Scientist: The target is a bacterial NUDIX domain-containing protein, with this sequence: MPKMNFCPQCASALVLGVAGGRERLVCSAACGYIFWNNPLPVVGAIVEYTDNSVILIQNRGWPAEWFGLVTGFLEPGEEPDAAILREIKEEIGLEAEIVERLGVYTFYQRNEIIITYHVRARGEIRMDEEELQAYKIVPIPELKPWPFGTGPAVKDWLKNWGL

The starting minibinder is: HNMMYDLKNAKTLDSMRDNARIMIDILKDAGIDYDEEKANVKSREEFEELVEIFKEKLSEYMKENYLR

Backbone model:
């Protein structure tokens, strides 16, 4: 986990203390700040493109063989449903319709929760080359889930469709 | 939201070690055995080597198990 060394309210050192019945980093100067280390909220989507395919994307810096879901952080004041539609438009240039919210999935290693959707999108893909280095259109029968991050949502989605 | 960027963007030895542990834990979740003591990187150079190994292991995993 990333370390937090200083209180963001008063700049004093953070030290181990007890808050909320657990050991946490707290401000040493008694300003009241507690570093809760809450999981970060992420939205993600399985983007159904044609009647029988999905769009997967590859972020910059990822291995050439690794493709995954469109994902993004939830912004302050933003509803998760709106966030995922915004991310899809930003990253691949498509208008999408939410079919369902598949569930909330924990990415323990990254301290994230991923609110994952099944969406449908049509139109011409316009990839955001600042964030992405590639995309792939994958026939659903060829789609296989991966074991971490967004992969469990894909596994659940494929089971629901008898695949 | 780009895990590879975030992991590589460690500025201190402590944060590099934290991110190295994250990478090794992800490999473990994928069933890829790796020496956990390698998380104790001693320099940026060792950390960057581990980042490249992580990318190679993921690429090998994807070639064997997922769409290309």
């Amino acid at each position: 986990m990333p370390k937090m060394n200083f209180c963001p309210q008063c700049a004093s050192a953070l030290v181990l203390g007890v808050a909320g019945g657990r050991e946490r980093l707290v401000c040493s100067a008694a300003c009241g700040y507690i570093f809760w280390n809450n999981p970060l909220p992420v939205v993600g989507a399985i983007v159904e493109y044609t009647d029988n395919s999905v769009i997967l994307i590859q972020n910059r810096g990822w291995p050439a063989e690794w493709f995954g879901l469109v994902t993004g952080f939830l912004e302050p004041g933003e509803e998760p449903d709106a966030a995922i539609l915004r991310e899809i438009k930003e990253e691949i240039g498509l208008e999408a319709e939410i079919v369902e919210r598949l569930g909330v999935y924990t990415f323990y290693q990254r301290n994230e929760i991923i609110i994952t959707y099944h969406v449908r999108a049509r139109g011409e893909i316009r990839m955001d080359e600042e964030e992405l280095q590639a995309y792939k259109i994958v026939p659903i029968p060829e789609l296989k889930p991966w074991p971490f991050g967004t992969g469990p949502a894909v596994k659940d989605w494929l089971k629901n469709w008898g695949l | 939201h780009n895990m590879m960027y975030d992991l590589k963007n460690a500025k201190t030895l402590d944060s590099m070690r934290d991110n190295a542990r994250i990478m090794i834990d992800i490999l473990k979740d994928a069933g890829i055995d790796y020496d956990e003591e390698k998380a104790n990187v001693k320099s940026r150079e060792e950390f960057e080597e581990l980042v490249e190994i992580f990318k190679e292991k993921l690429s090998e995993y994807m070639k064997e198990n997922y769409l290309r």

Colleague: The structures and binding effects here are model predictions, so experiments might show something different.

Scientist: Estimate whether N2M+D6E+D14Y improves, impairs, or maintains binding.

Colleague: It is predicted to impair binding severely, so the starting design stays. Binder Asn2 lies against target Asn59 and hydrogen-bonds to target Trp62 and the Arg60 backbone. Binder Asp6, in helix 1, forms a salt bridge with target Arg110, while binder Asp14 has no steady partner. The variant cannot be placed reliably. Methionine lacks asparagine's hydrogen-bonding amide, which may matter, but no mutation is tested alone.

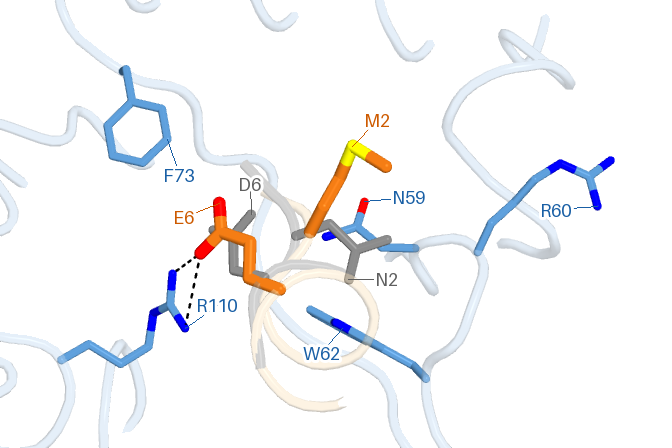
N2M and D6E near target Asn59, Arg60, Trp62 and Arg110, with old side chains gray, new ones orange and target residues blue. Here and below, any dashes link polar atoms that lie close in one sampled model; some don't hold up in repeat predictions, and the text doesn't count them.

Scientist: Rate H1F+M3W+D18Y as positive, negative, or null for predicted affinity.

Colleague: Negative, most likely, and it is dropped. Binder His1 nestles among target Val42, Thr71, Gly72, Phe73 and Glu112, hydrogen-bonding to Thr71 and Glu112. Phenylalanine touches Phe73 and Arg110 and bonds to Thr71 through its backbone, but loses Glu112, suggesting that the site prefers a polar ring. At binder position 3, tryptophan trades target Trp62 and Phe107 for Trp66 and Phe148. Binder Tyr18 adds a contact with target Pro2.

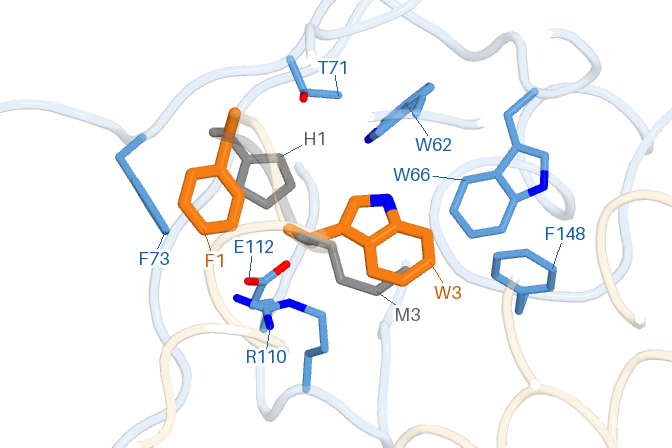
H1F and M3W among target Trp62, Trp66, Thr71, Phe73, Arg110, Glu112 and Phe148.

Scientist: Is I26E+K63A+R68D an upgrade over the best design so far?

Colleague: No, it's a large predicted downgrade, with no dependable pose. Binder Ile26, in helix 2, rests against target Phe107, Gln109 and Phe148, and burying a carboxylate beside those aromatic rings is probably costly. Alanine also removes the lysine that meets target Glu65, while binder Arg68 only grazes the target to begin with.

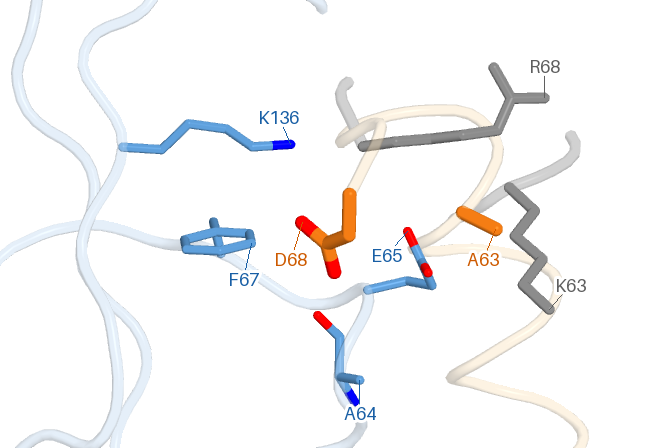
R68D and K63A laid onto the earlier design's pose, near target Glu65, Phe67 and Lys136.

Scientist: Is D14E+D25S+K63R expected to improve, impair, or maintain binding?

Colleague: It is predicted to improve binding, and becomes the best design so far. In binder helix 2, the longer Glu14 reaches target Lys3 for a salt bridge, and Ser25 hydrogen-bonds to target Gln109, which aspartate hardly reaches. In helix 3, Arg63 turns a simple contact with target Glu65 into a salt bridge. Any of these polar pairings could contribute.

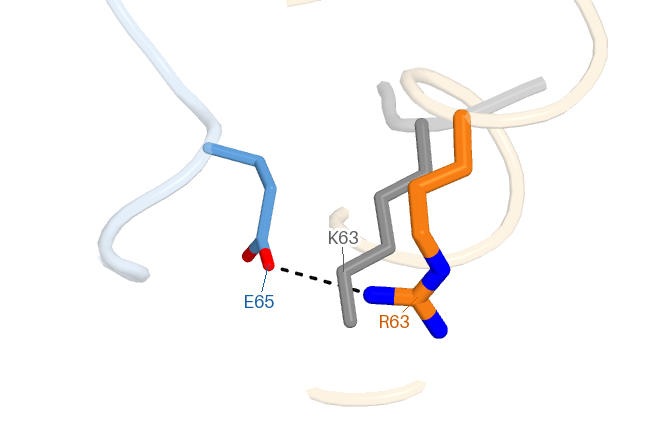
K63R beside target Glu65.

Scientist: How would you rate M62W for predicted affinity?

Colleague: Null, most likely, so methionine stays. Binder Met62, in helix 3, lies against target Glu65 and Trp66, and the larger tryptophan also reaches target Trp146. Meanwhile, binder Tyr66 picks up target Leu143 but loses its contact and hydrogen bond with Pro145. The gains and losses may cancel.

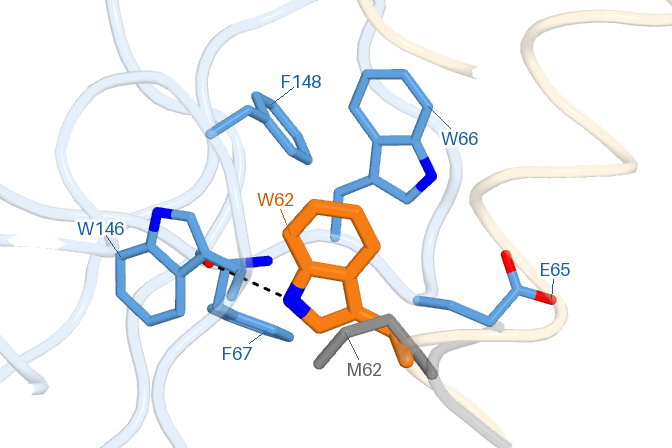
M62W among target Glu65, Trp66, Phe67, Trp146 and Phe148.

Scientist: Is A30V+S59P+R63A an upgrade?

Colleague: No, it's predicted to be a downgrade and is set aside. Binder Ser59 and Arg63 both engage target Glu65, through a hydrogen bond and a salt bridge, while binder Ala30 just brushes target Pro147. The variant sits differently, and none of the new residues holds a steady contact. Besides losing the grip on Glu65, it may suffer from proline distorting helix 3.

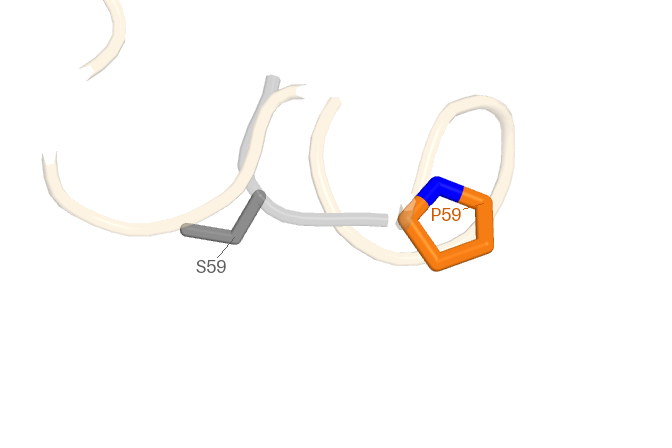
S59P, with the old binder laid onto the new pose and no target residue close enough to draw.

Scientist: Estimate what N9G does to binding.

Colleague: It is expected to impair binding, so asparagine stays. Neither residue at this helix 1 position has a steady target partner. Elsewhere, binder His1 loses packing against target Thr71 and Gly72, while binder Met3 and Met4 gain target Trp66. Glycine's flexibility might shift the N-terminal segment in this particular design, but that link is indirect.

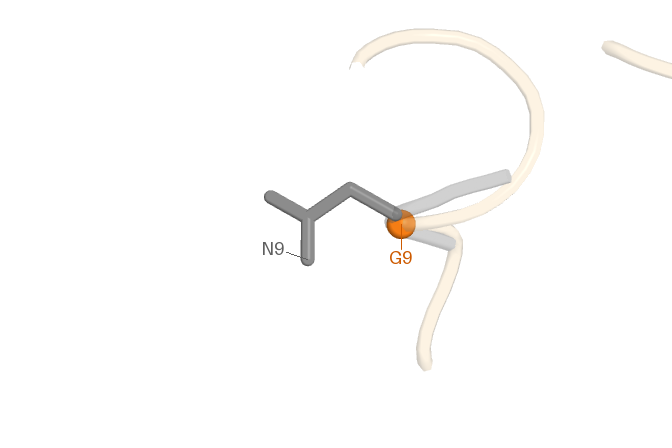
N9G, with no target residue close enough to draw.

Scientist: Is M4I+M62W+Y66V positive, negative, or null for computed affinity?

Colleague: Positive, most likely, and all three mutations carry forward. Binder Ile4 lies against target Trp62 and Trp66, where methionine meets Gly61 and Trp62. The binder's own Trp62 keeps target Glu65 and Trp66, adds Trp146 and Phe148, and hydrogen-bonds to the Phe67 backbone. Binder Val66 keeps target Trp146 but gives up tyrosine's contacts with Lys144 and Pro145, and binder Leu67 gains target Phe67 and Lys136. Since M62W alone changes little, the smaller valine may let the indole settle in, or Ile4 may supply the gain.

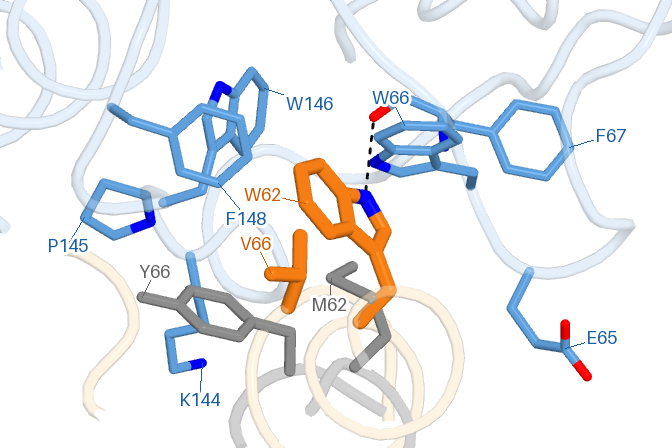
M62W and Y66V near target Trp66, Phe67, Lys144, Pro145, Trp146 and Phe148.

Scientist: Is I53V an upgrade over that design?

Colleague: No, it's a predicted sideways move, and isoleucine stays. Neither side chain at this helix 3 position steadily touches the target, so trimming one carbon plausibly matters little.

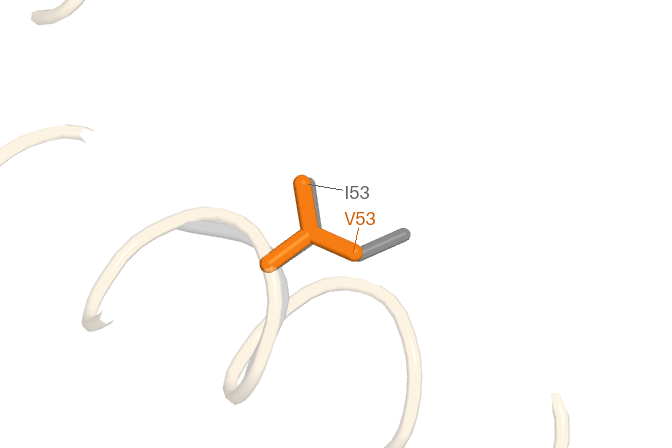
I53V, with no target residue near enough to show.

Scientist: Would R21N be expected to improve, impair, or maintain binding?

Colleague: It is predicted to improve binding, and is kept. Neither arginine nor asparagine at this helix 2 position has a lasting target contact. A backbone-to-backbone hydrogen bond appears elsewhere, between binder Val66 and target Lys144, but the contacts don't explain how the mutation helps.

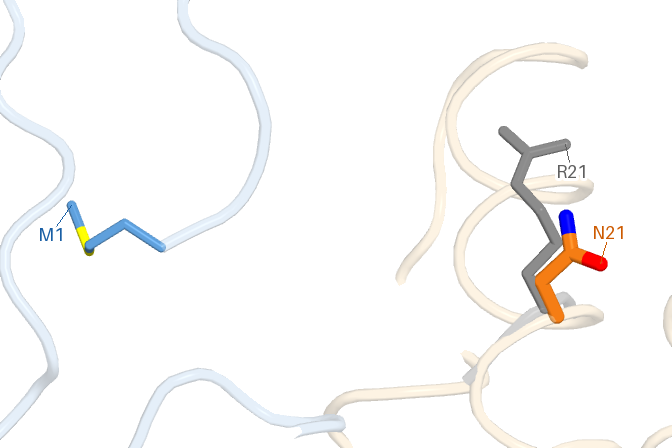
R21N near target Met1.

Scientist: Rate Y5K+N9G+D29S for modelled affinity.

Colleague: Null, most likely, so it isn't adopted. Binder positions 5 and 9 have no steady partners before or after. Binder Ser29 preserves aspartate's hydrogen bond to target Gln109, suggesting that the charge is dispensable, though binder Ser25 loses its packing there. N9G brings no net penalty in this step, so its effect may depend on the surrounding sequence.

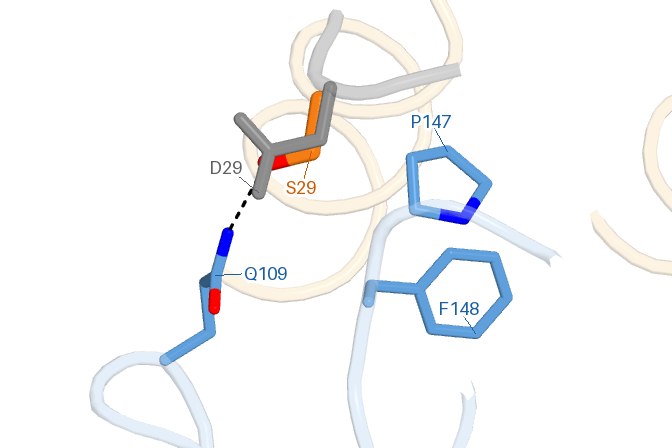
D29S near target Gln109, Pro147 and Phe148.

Scientist: Is M3F an upgrade over the best design so far?

Colleague: No, it's modelled as a sideways move, and methionine stays. Binder Met3 touches target Trp66, Phe107 and Arg110, whereas phenylalanine touches target Trp62, Phe107 and Phe148. Binder Leu7 picks up Arg110, but binder Ile4 loses target Trp66, and binder Trp62 loses its hydrogen bond to target Phe67. This aromatic patch seems to accept the ring by exchanging contacts.

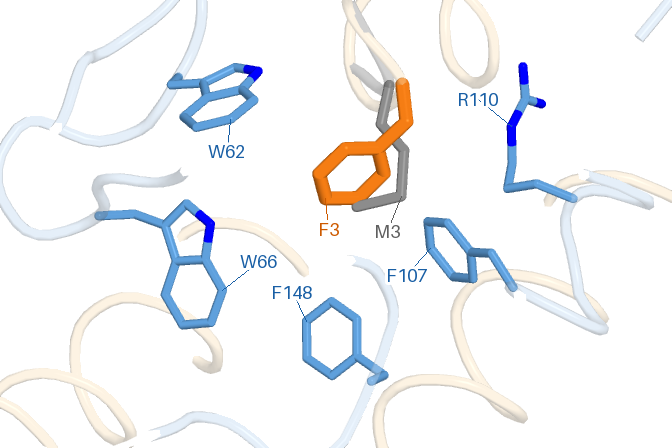
M3F among target Trp62, Trp66, Phe107, Arg110 and Phe148.

Scientist: Estimate whether E14D+I26E+S59Q improves, impairs, or maintains binding.

Colleague: It is predicted to impair binding badly, leaving no trustworthy pose, and is discarded. Glutamate again replaces the binder isoleucine beside target Phe107 and Phe148, which strengthens the suspicion that charge is unwelcome there. However, the shorter Asp14 could also miss target Lys3, and Gln59 could disturb serine's fit against target Pro63 and Glu65.

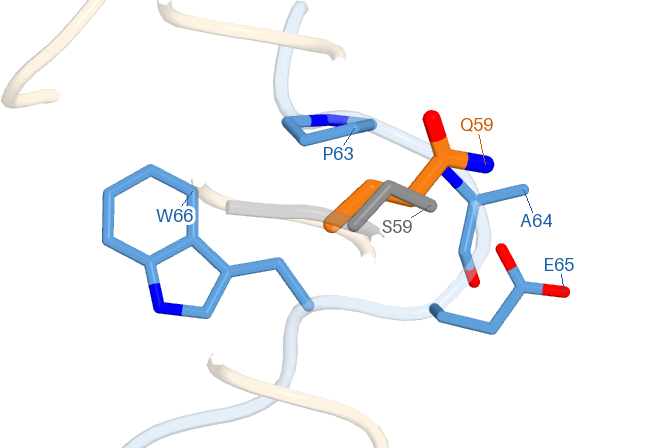
S59Q laid onto the earlier design's pose, near target Pro63, Ala64, Glu65 and Trp66.

Scientist: Is M3R+R63K+N65D positive, negative, or null for predicted affinity?

Colleague: Strongly negative, most likely, so nothing carries forward. The binder adopts another pose, in which none of the new residues has a steady partner. Arginine at binder position 3 would put a positive charge in methionine's aromatic niche beside target Arg110, a plausible source of repulsion. The salt bridge from binder Arg63 to target Glu65 also goes, while binder Asn65 has only a marginal contact with target Lys144 to lose.

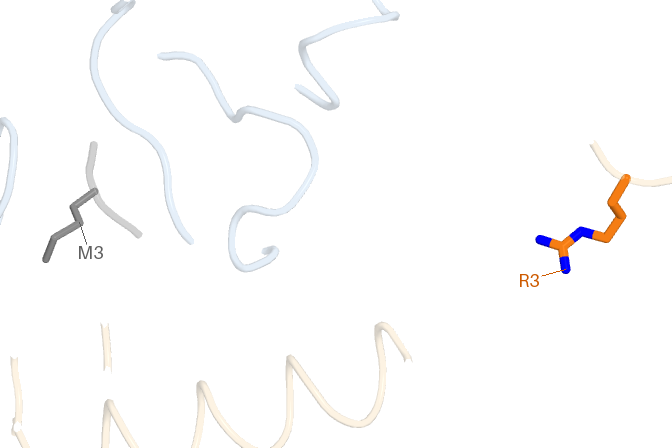
M3R, with the old binder laid onto the new pose and no target residue near enough to show.

Scientist: Is I4L+I22V+K55D an upgrade?

Colleague: No, it's a large predicted downgrade and is dropped. Binder Leu4 keeps target Trp62 and Trp66 and adds Pro63, and binder Val22 still meets target Gln109. Binder Asp55 keeps Pro63 but cannot donate lysine's hydrogen bond to the target Gly61 backbone, and binder Ser59 loses Pro63. The missing bond may matter, though these modest changes don't fully explain so large a drop.

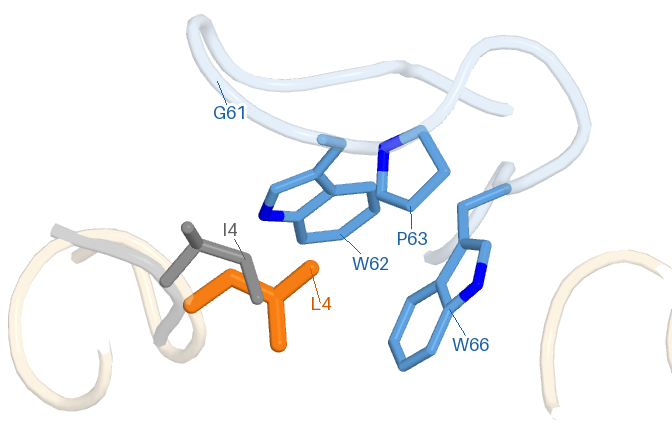
I4L near target Gly61, Trp62, Pro63 and Trp66.

Scientist: Is I22S+I26T+S59D predicted to improve, impair, or maintain binding?

Colleague: It is expected to impair binding severely, with no reliable placement, and isn't kept. Binder Ile22 and Ile26 together cover target Gln109, Phe107 and Phe148, and smaller, polar side chains probably cover them poorly. Aspartate at binder position 59 could also repel target Glu65, serine's hydrogen-bond partner.

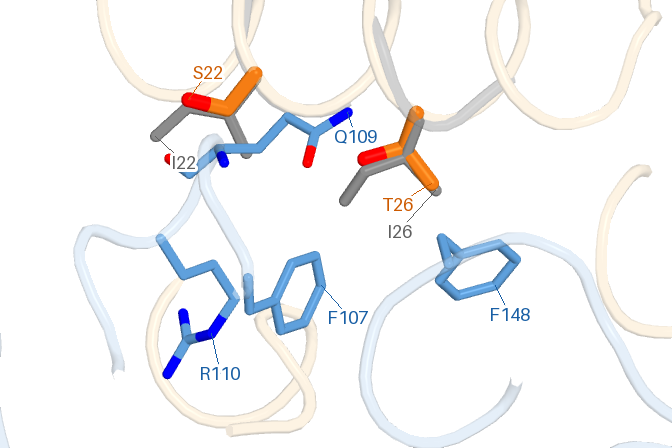
I26T and I22S laid onto the earlier design's pose, near target Phe107, Gln109, Arg110 and Phe148.

Scientist: Which design comes out best overall?

Colleague: The one carrying M4I+D14E+R21N+D25S+M62W+K63R+Y66V. It is predicted to bind far better than the start, with a confidently modelled interface. Its sequence is: HNMIYDLKNAKTLESMRDNANIMISILKDAGIDYDEEKANVKSREEFEELVEIFKEKLSEYWRENVLR

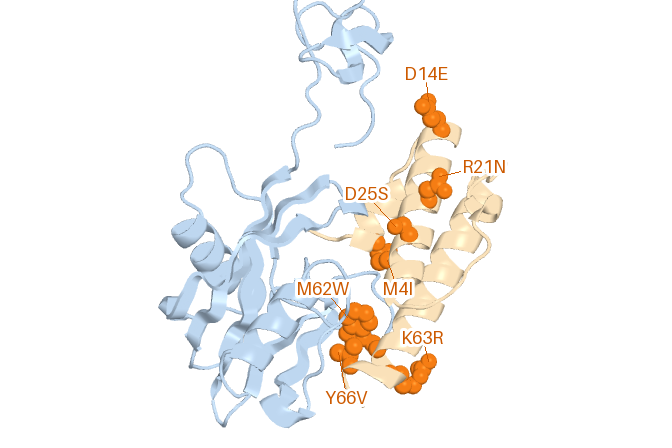
The whole final complex, with the target pale blue, the binder pale orange and side chains that differ from the start as orange spheres.

Scientist: What does this target want from a binder?

Colleague: The predictions favor hydrophobic side chains on its aromatic surface, bordered by matched polar groups, though most of the evidence comes from combined mutations. At the binder's N-terminus, they favor His1 bonding to target Thr71 and Glu112, Asn2 bonding to target Arg60 and Trp62, and Asp6 pairing with target Arg110. Between these, methionine or phenylalanine suits position 3, and isoleucine suits position 4.

In helix 2, they favor Ile26 against target Phe107 and Phe148, with Ile22 and small hydrogen-bonding residues at 25 and 29 around target Gln109. Binder Glu14 reaches target Lys3, and binder Asn21 is preferred over arginine for unclear reasons.

In helix 3, they favor Leu58 and Trp62 against target Trp66 and Phe148, with the tryptophan accompanied by binder Val66 and Ile4. Binder Lys55 bonds to the target Gly61 backbone, while binder Ser59 and Arg63 hold target Glu65.

They disfavor combinations that strip hydrogen-bonding side chains from binder positions 1 and 2, put charge at 3, make 26 polar, place acids at 55 or 59, or insert proline at 59. Extra contacts alone do not guarantee better predicted binding.